Engineer: The target is an MmcQ/YjbR family DNA-binding protein from Alphaproteobacteria: MWLRQQDHPSYSAAMSRQIVNAICRTFPGAEVSDPWGGGHDAWKVGGKMFACIGSTMPGVSVKTDSVETAQMLIDAGVGVRAPYFHRSWVNLPWSTSKDELRYRLAASYRLVRSGLTKTAQARLDPFE

The starting nanobody, numbered sequentially like the target: QVQLQESGGGLVQAGGSLRLSCAASGRTFSLKLMGWFRQAPGKEREFVAAINVREGDTYDADSVKGRFAISRDNAKNTVYLQMNSLKPEDTAVYYCAASENRDSVPFLSDWAYWGQGTQVTVSS

Folding the sequences together gives this model.
């Protein structure tokens, strides 16, 4: 029934991946790796992951501040369970708006950054 | 630091069962996850199963779901991997691993502590 996905989601999966990576790249000290060379983008700050684009599930997995927050987002249809992550993580599908992606990626980055040691945080440029 | 000691590996016929054990010792209070990875000859090390040591959540690779079960003895800092309905493709060295980070289960680089490995061989 579909011809091309341009009419269904706001962006193609490849464009959504580019948007997420462009946002994450702006965060102080953010580094990306693909440990298998096969389609992952694992974004870390201070060696700890704050976002992951996997090879099998469309979308980006991000940390939330609690299991309760993650469950509320899932119940509201904002995201789905992020497989292989703690229950405080959610997967944001590629249908997620650019503004929502930016908000959720920044929130995840702040959470992970705030959990680093004070010494590790002090090495990072400021983030609002 | 943390030391991990596996036991329970061996030779078993296809369709059989084995139970692996991993005992953690040392500064174990900081551990958040314990789990199992495996490596077959000529292949990369792959995730098998993990358990959150405080909350009890479990994670299984699709290739072992329904056949393997991870569990934990809270009193002994020990995790177990019950391996049922074993197949020749389960033949590998099985490594116990532990992490102080609960957030990213399948990625090898996130696991700080590793055991020496125990061989599991499943004959046809």
């Amino acid at each position: 029934m579909w011809l091309r996905q341009q009419d269904h989601p706001s962006y193609s999966a490849a464009m959504s991946r580019q948007i997420v990576n462009a946002i994450c790249r702006t965060f102080p000290g953010a580094e990306v790796s693909d440990p298998w060379g096969g389609g992952h983008d694992a974004w870390k700050v201070g060696g700890k992951m704050f976002a992951c684009i996997g090879s099998t599930m469309p979308g980006v997995s991000v940390k939330t501040d609690s299991v309760e927050t993650a469950q509320m987002l899932i119940d509201a249809g904002v995201g789905v369970r992020a497989p292989y992550f703690h229950r405080s993580w959610v997967n944001l599908p590629w249908s997620t708006s650019k503004d929502e992606l930016r908000y959720r990626l920044a929130a995840s980055y702040r959470l992970v950054r705030s959990g680093l040691t004070k010494t590790a945080q002090a090495r990072l440029d400021p983030f609002e | 630091q943390v030391q991990l000691q596996e036991s329970g590996g061996g030779l078993v016929q296809a369709g059989g069962s084995l139970r692996l054990s991993c005992a953690a010792s040392g500064r174990t209070f900081s551990l958040k996850l314990m789990g199992w990875f495996r490596q077959a000859p000529g292949k990369e090390r792959e995730f098998v199963a993990a358990i959150n040591v405080r909350e009890g959540d479990t994670y299984d690779a699709d290739s072992v779901k329904g056949r393997f079960a991870i569990s934990r003895d809270n009193a002994k800092n020990t995790v177990y991997l019950q391996m049922n309905s074993l197949k020749p493709e389960d033949t590998a060295v099985y490594y116990c691993a532990a992490s102080e980070n609960r957030d990213s289960v399948p990625f090898l680089s996130d696991w700080a502590y590793w055991g020496q490995g125990t061989q599991v061989t499943v004959s046809s």

Analyst: All structures and changes in binding here are computed, not measured.

Engineer: The binder's E55, in CDR2, hydrogen-bonds to target H86. True or false: with E55D, predicted binding falls below that of the starting design, our reference.

Analyst: True, far below, and no reliable pose emerges. Aspartate keeps the charge but is one carbon shorter, so it may fail to reach H86.

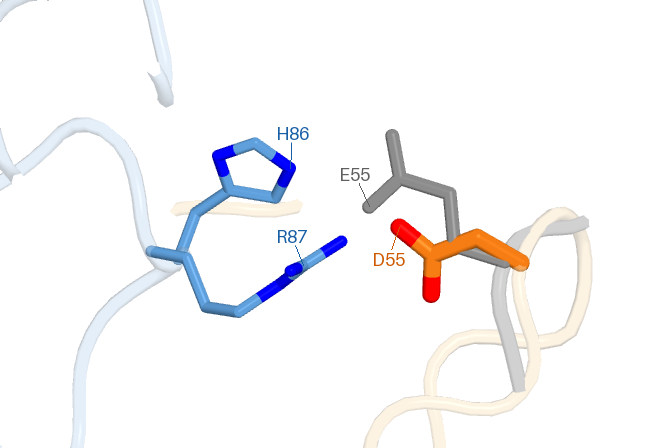
E55D near target H86 and R87, with the old side chain gray, the new one orange and target residues blue. These views use one predicted model apiece and draw its polar contacts as dashes; the text goes by what most predictions agree on, which may be fewer bonds.

Engineer: In CDR3, N101 grazes target K48 and P106 rests on target Y84. Does N101D/P106G enhance predicted binding?

Analyst: Yes, greatly, and this variant becomes the reference. D101 and G106 make only glancing contact, but the binder's D103 gains a backbone hydrogen bond with target H86, and S104 meets target F85, while Y59 leaves Y84. Glycine may let the loop settle better, and aspartate may suit the nearby lysine, but neither edit can be credited alone.

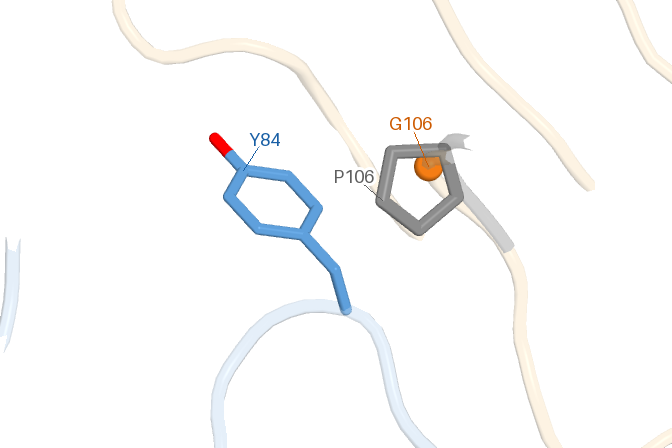
P106G beside target Y84.

Engineer: The binder's R102 lies against target H86. Its D103 forms a salt bridge with target K63, a hydrogen bond with W89 and that backbone bond with H86. Rate R102S/D103S as positive, negative or null for predicted affinity.

Analyst: Strongly negative, most likely. S102 hardly reaches H86. S103 keeps the backbone bond and touches W89, but the salt bridge and the W89 hydrogen bond disappear. Losing the acid is a plausible cause, though the edits come together.

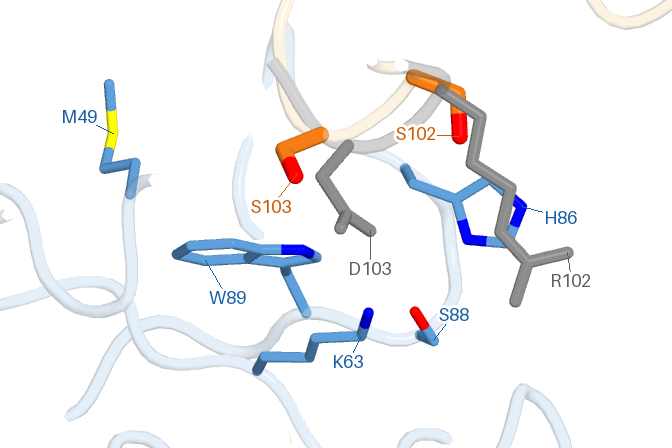
R102S/D103S with target M49, K63, H86, S88 and W89.

Engineer: Y59, in CDR2, only brushes target R81, F85 and H86. Compared with the reference, does Y59S improve modelled binding?

Analyst: No, it declines sharply, with no trustworthy pose. Such light contacts don't explain that. The ring may support the binder's own surface in a way serine cannot.

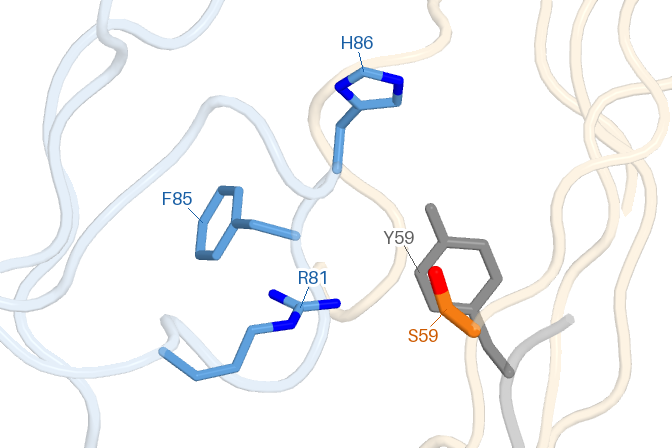
Y59S near target R81, F85 and H86.

Engineer: The binder's V105 packs against target Y84 and shares a backbone hydrogen bond with it. Its F107 sits among target W36, H40, M49, C52 and F85. True or false: V105A/F107Y is predicted to bind less well than the reference.

Analyst: True, much less well. A105 keeps the backbone bond but loses the packing. Y107 hydrogen-bonds to W36 and H40 and touches Y84, but leaves M49, C52 and F85. The new polar bonds probably cannot repay the lost hydrophobic contact, though either edit could be responsible.

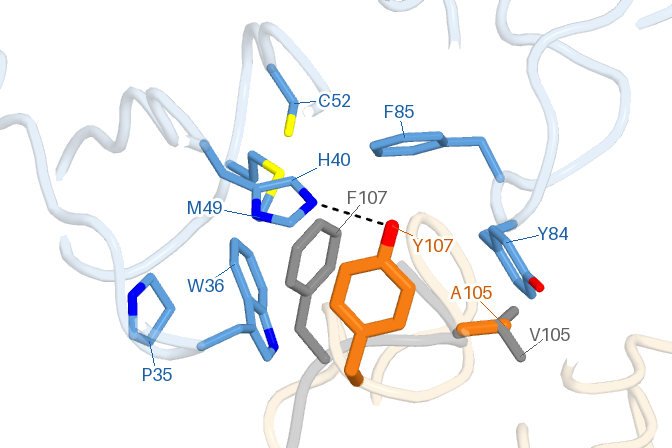
V105A/F107Y with target P35, W36, H40, M49, C52, Y84 and F85.

Engineer: The binder's D103 holds target K63, H86 and W89, and S104 touches target F85. Is predicted binding enhanced by D103T/S104W?

Analyst: No, it is greatly diminished. W104 spreads over target W36, Y84 and F85, but T103 loses the salt bridge and the W89 hydrogen bond, and the binder's F107 comes off C52 and F85. The missing acid, crowding by tryptophan or both could account for it.

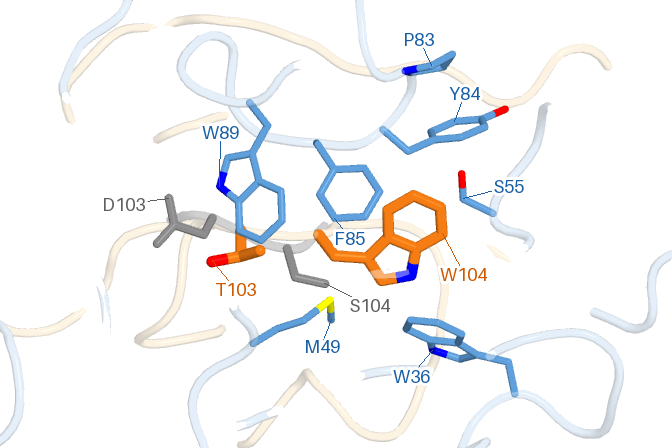
D103T/S104W with target W36, M49, S55, P83, Y84, F85 and W89.

Engineer: The binder's D101 just skims target K48. How does D101Y rate for predicted affinity?

Analyst: Null, most likely, so D101 stays. Tyrosine packs against K48, and the binder's Y59 regains target Y84, to no net benefit. Position 101 apparently does not need a negative charge.

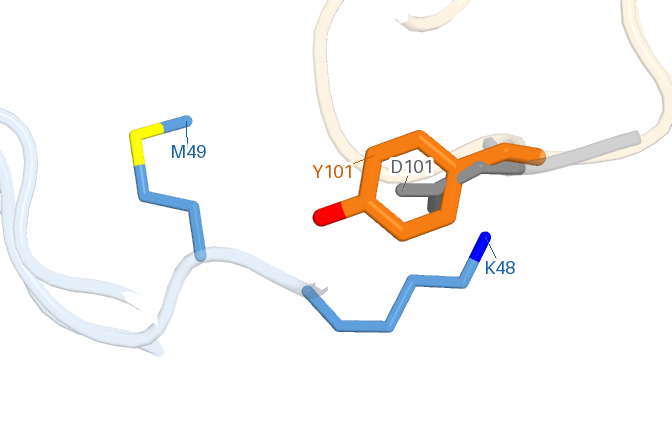
D101Y near target K48 and M49.

Engineer: The binder's E55 hydrogen-bonds to target H86, and D110, in CDR3, pairs with target K44. Does E55R/D110E improve on the reference in the predictions?

Analyst: No, binding is expected to decline. E110 keeps the salt bridge and adds target M49. R55 finds no stable partner, and the binder's D57 loses its salt bridge with target R87. A positive charge near R87 is the likelier culprit, but this pair cannot establish that.

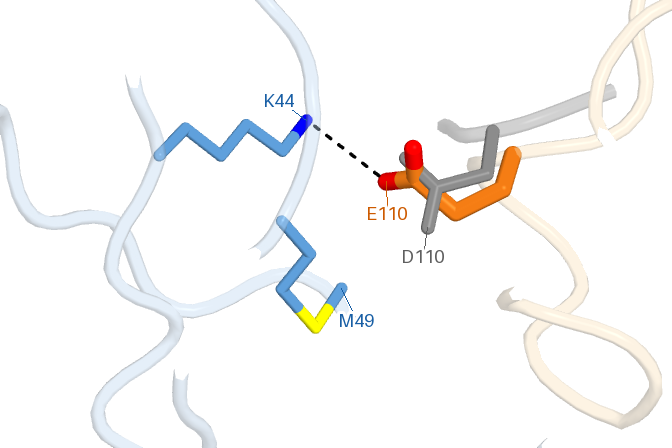
D110E with target K44 and M49.

Engineer: L108, in CDR3, leans on target W36. True or false: L108E weakens predicted binding.

Analyst: False, it is predicted to bind better and becomes the reference. Glutamate still leans on W36, while the binder's V105 replaces S104 against target F85. No new salt bridge explains the gain, so a small resettling of the loop may be involved.

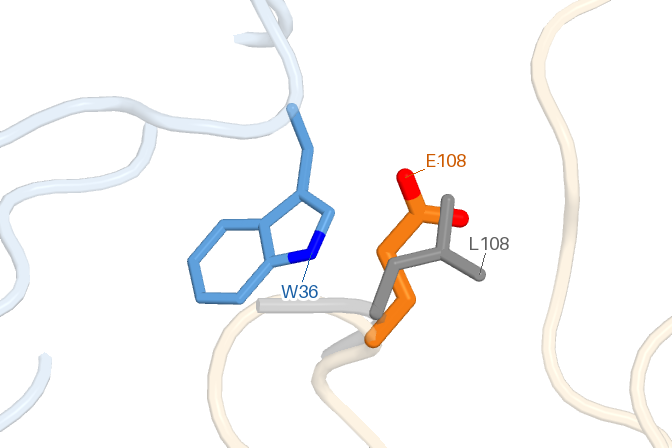
L108E beside target W36.

Engineer: The binder's S104 now sits at the fringe of target M49, Y84 and F85. Does S104G enhance computed binding?

Analyst: No, it diminishes it. Glycine still skirts Y84 and F85, but neighbouring V105 stops packing against Y84. Extra flexibility here may loosen that part of CDR3.

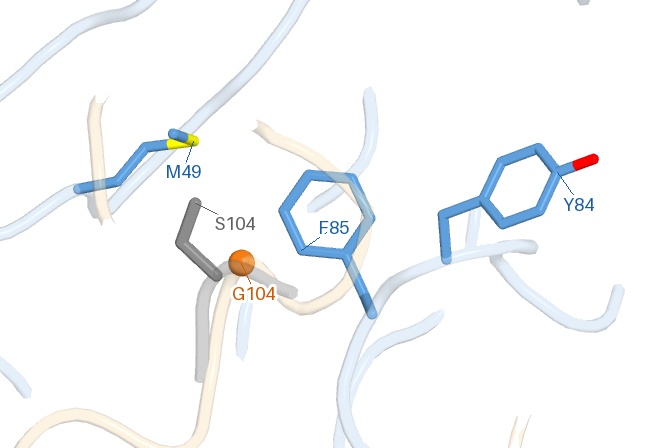
S104G with target M49, Y84 and F85.

Engineer: The binder's R102 rests against target H86. Is R102E positive, negative or null for predicted affinity?

Analyst: Probably null, and R102 is retained. Glutamate rests on H86 too. Since reversing the charge matters so little, the contact likely depends on the side chain's carbon stem. That also points toward position 103 in the earlier double serine variant, without proving it.

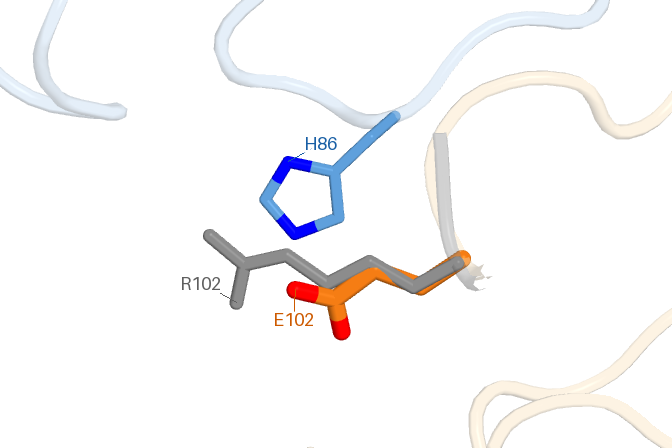
R102E beside target H86.

Engineer: The binder's E108 lies on target W36. Against the reference, does E108Y improve modelled binding?

Analyst: Yes, it improves, and this is the new reference. Tyrosine packs on W36 as well, perhaps offering the indole a broader surface. Leucine, glutamate and tyrosine all touch that residue, so the contacts alone don't explain their order.

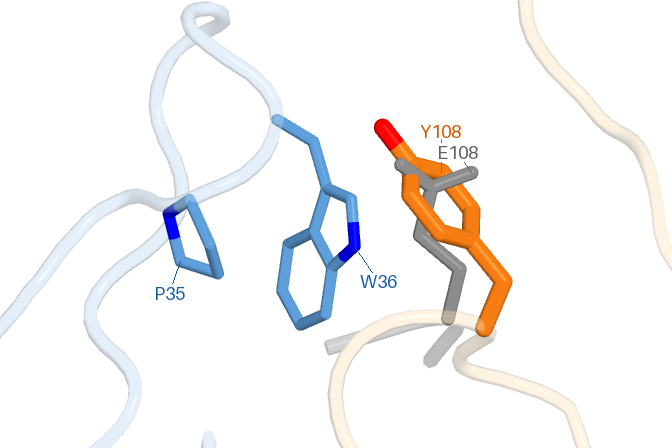
E108Y with target P35 and W36.

Engineer: The binder's D103 still engages target K63, H86 and W89. True or false: with D103E, predicted binding no longer matches the reference.

Analyst: True, it is predicted to be weaker. Glutamate preserves all those interactions, but the binder's F107 leaves target Y84 and meets H40. The extra carbon may shift the loop, which suggests that length matters as well as charge.

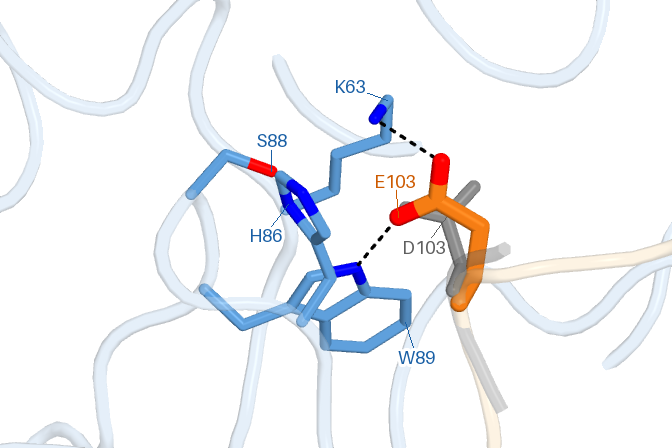
D103E with target K63, H86, S88 and W89.

Engineer: The binder's Y59 lightly touches target R81, F85, H86 and R87. Is predicted binding enhanced by Y59D?

Analyst: No, it drops steeply. Aspartate forms a salt bridge with R81, but the binder's E55 loses its hydrogen bond to H86, and V105 loses its packing on target Y84. Together with Y59S, this suggests that the tyrosine's bulk helps position the surrounding contacts.

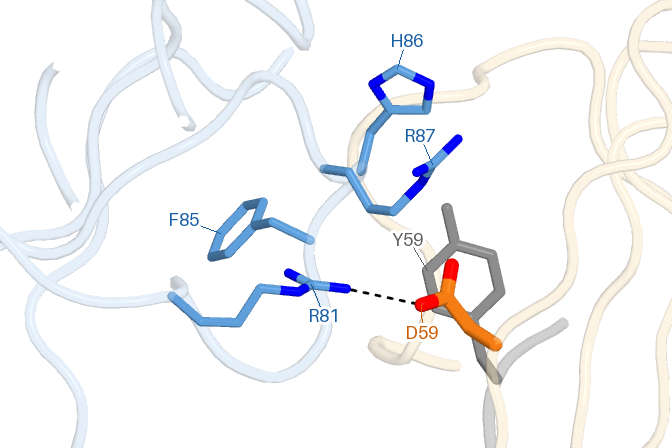
Y59D with target R81, F85, H86 and R87.

Engineer: The binder's F107 nestles against target W36, Y84 and F85. What is the expected effect of F107D on affinity?

Analyst: Negative, most likely. Aspartate pairs with target K44 but gives up the aromatic packing, and the binder's G106 loses a backbone hydrogen bond it has by now formed with Y84. This patch seems to prefer a nonpolar ring to a charge.

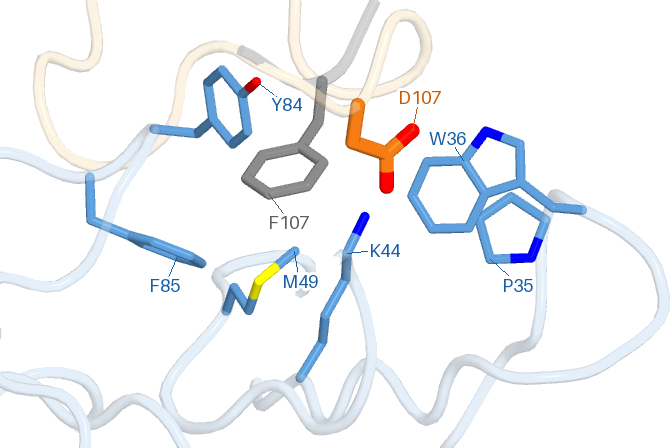
F107D with target P35, W36, K44, M49, Y84 and F85.

Engineer: S109, in CDR3, makes faint contact with target P35 and W36. Compared with the reference, does S109G improve predicted binding?

Analyst: No, it declines. Glycine has no lasting contact. The binder's G106 loses its backbone bond to target Y84, F107 comes off Y84, and V105 comes off F85. Serine may help hold the loop's shape.

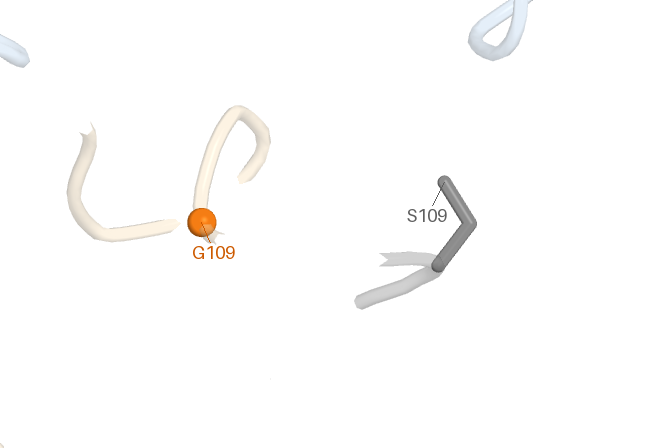
S109G, with the old binder laid onto the new pose and no target residue close enough to draw.

Engineer: Which design is best overall, and what does this target want from a binder?

Analyst: The best carries N101D/P106G/L108Y. It has a confidently modelled interface and is predicted to bind far better than the start: QVQLQESGGGLVQAGGSLRLSCAASGRTFSLKLMGWFRQAPGKEREFVAAINVREGDTYDADSVKGRFAISRDNAKNTVYLQMNSLKPEDTAVYYCAASEDRDSVGFYSDWAYWGQGTQVTVSS

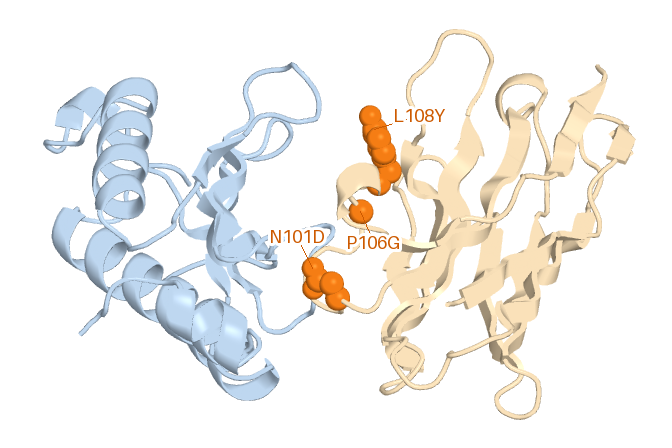
The whole final complex, target pale blue and binder pale orange, with side chains that differ from the start as orange spheres.

Analyst: The predictions favor a CDR3 that lies along target Y84 to H86, making backbone hydrogen bonds from binder positions 103, 105 and 106. Glycine at 106 fits that arrangement, though it arrives together with D101. The target's aromatic W36, Y84 and F85 are best met by the binder's V105, F107 and Y108, with framework F47 also against Y84.

Around that patch, the favored design offers acids: D103 for target K63 and W89, E55 for H86, D57 for R87 and D110 for K44. Length appears to matter, with aspartate preferred at 103 and glutamate at 55. Binder positions 101 and 102 look more tolerant.

The predictions argue against removing the acid at 103, putting glycine at 104 or 109, and trading the rings at 59 or 107 for a salt bridge. Even lightly touching residues such as Y59 and S109 are worth keeping, probably because they hold their neighbours in place.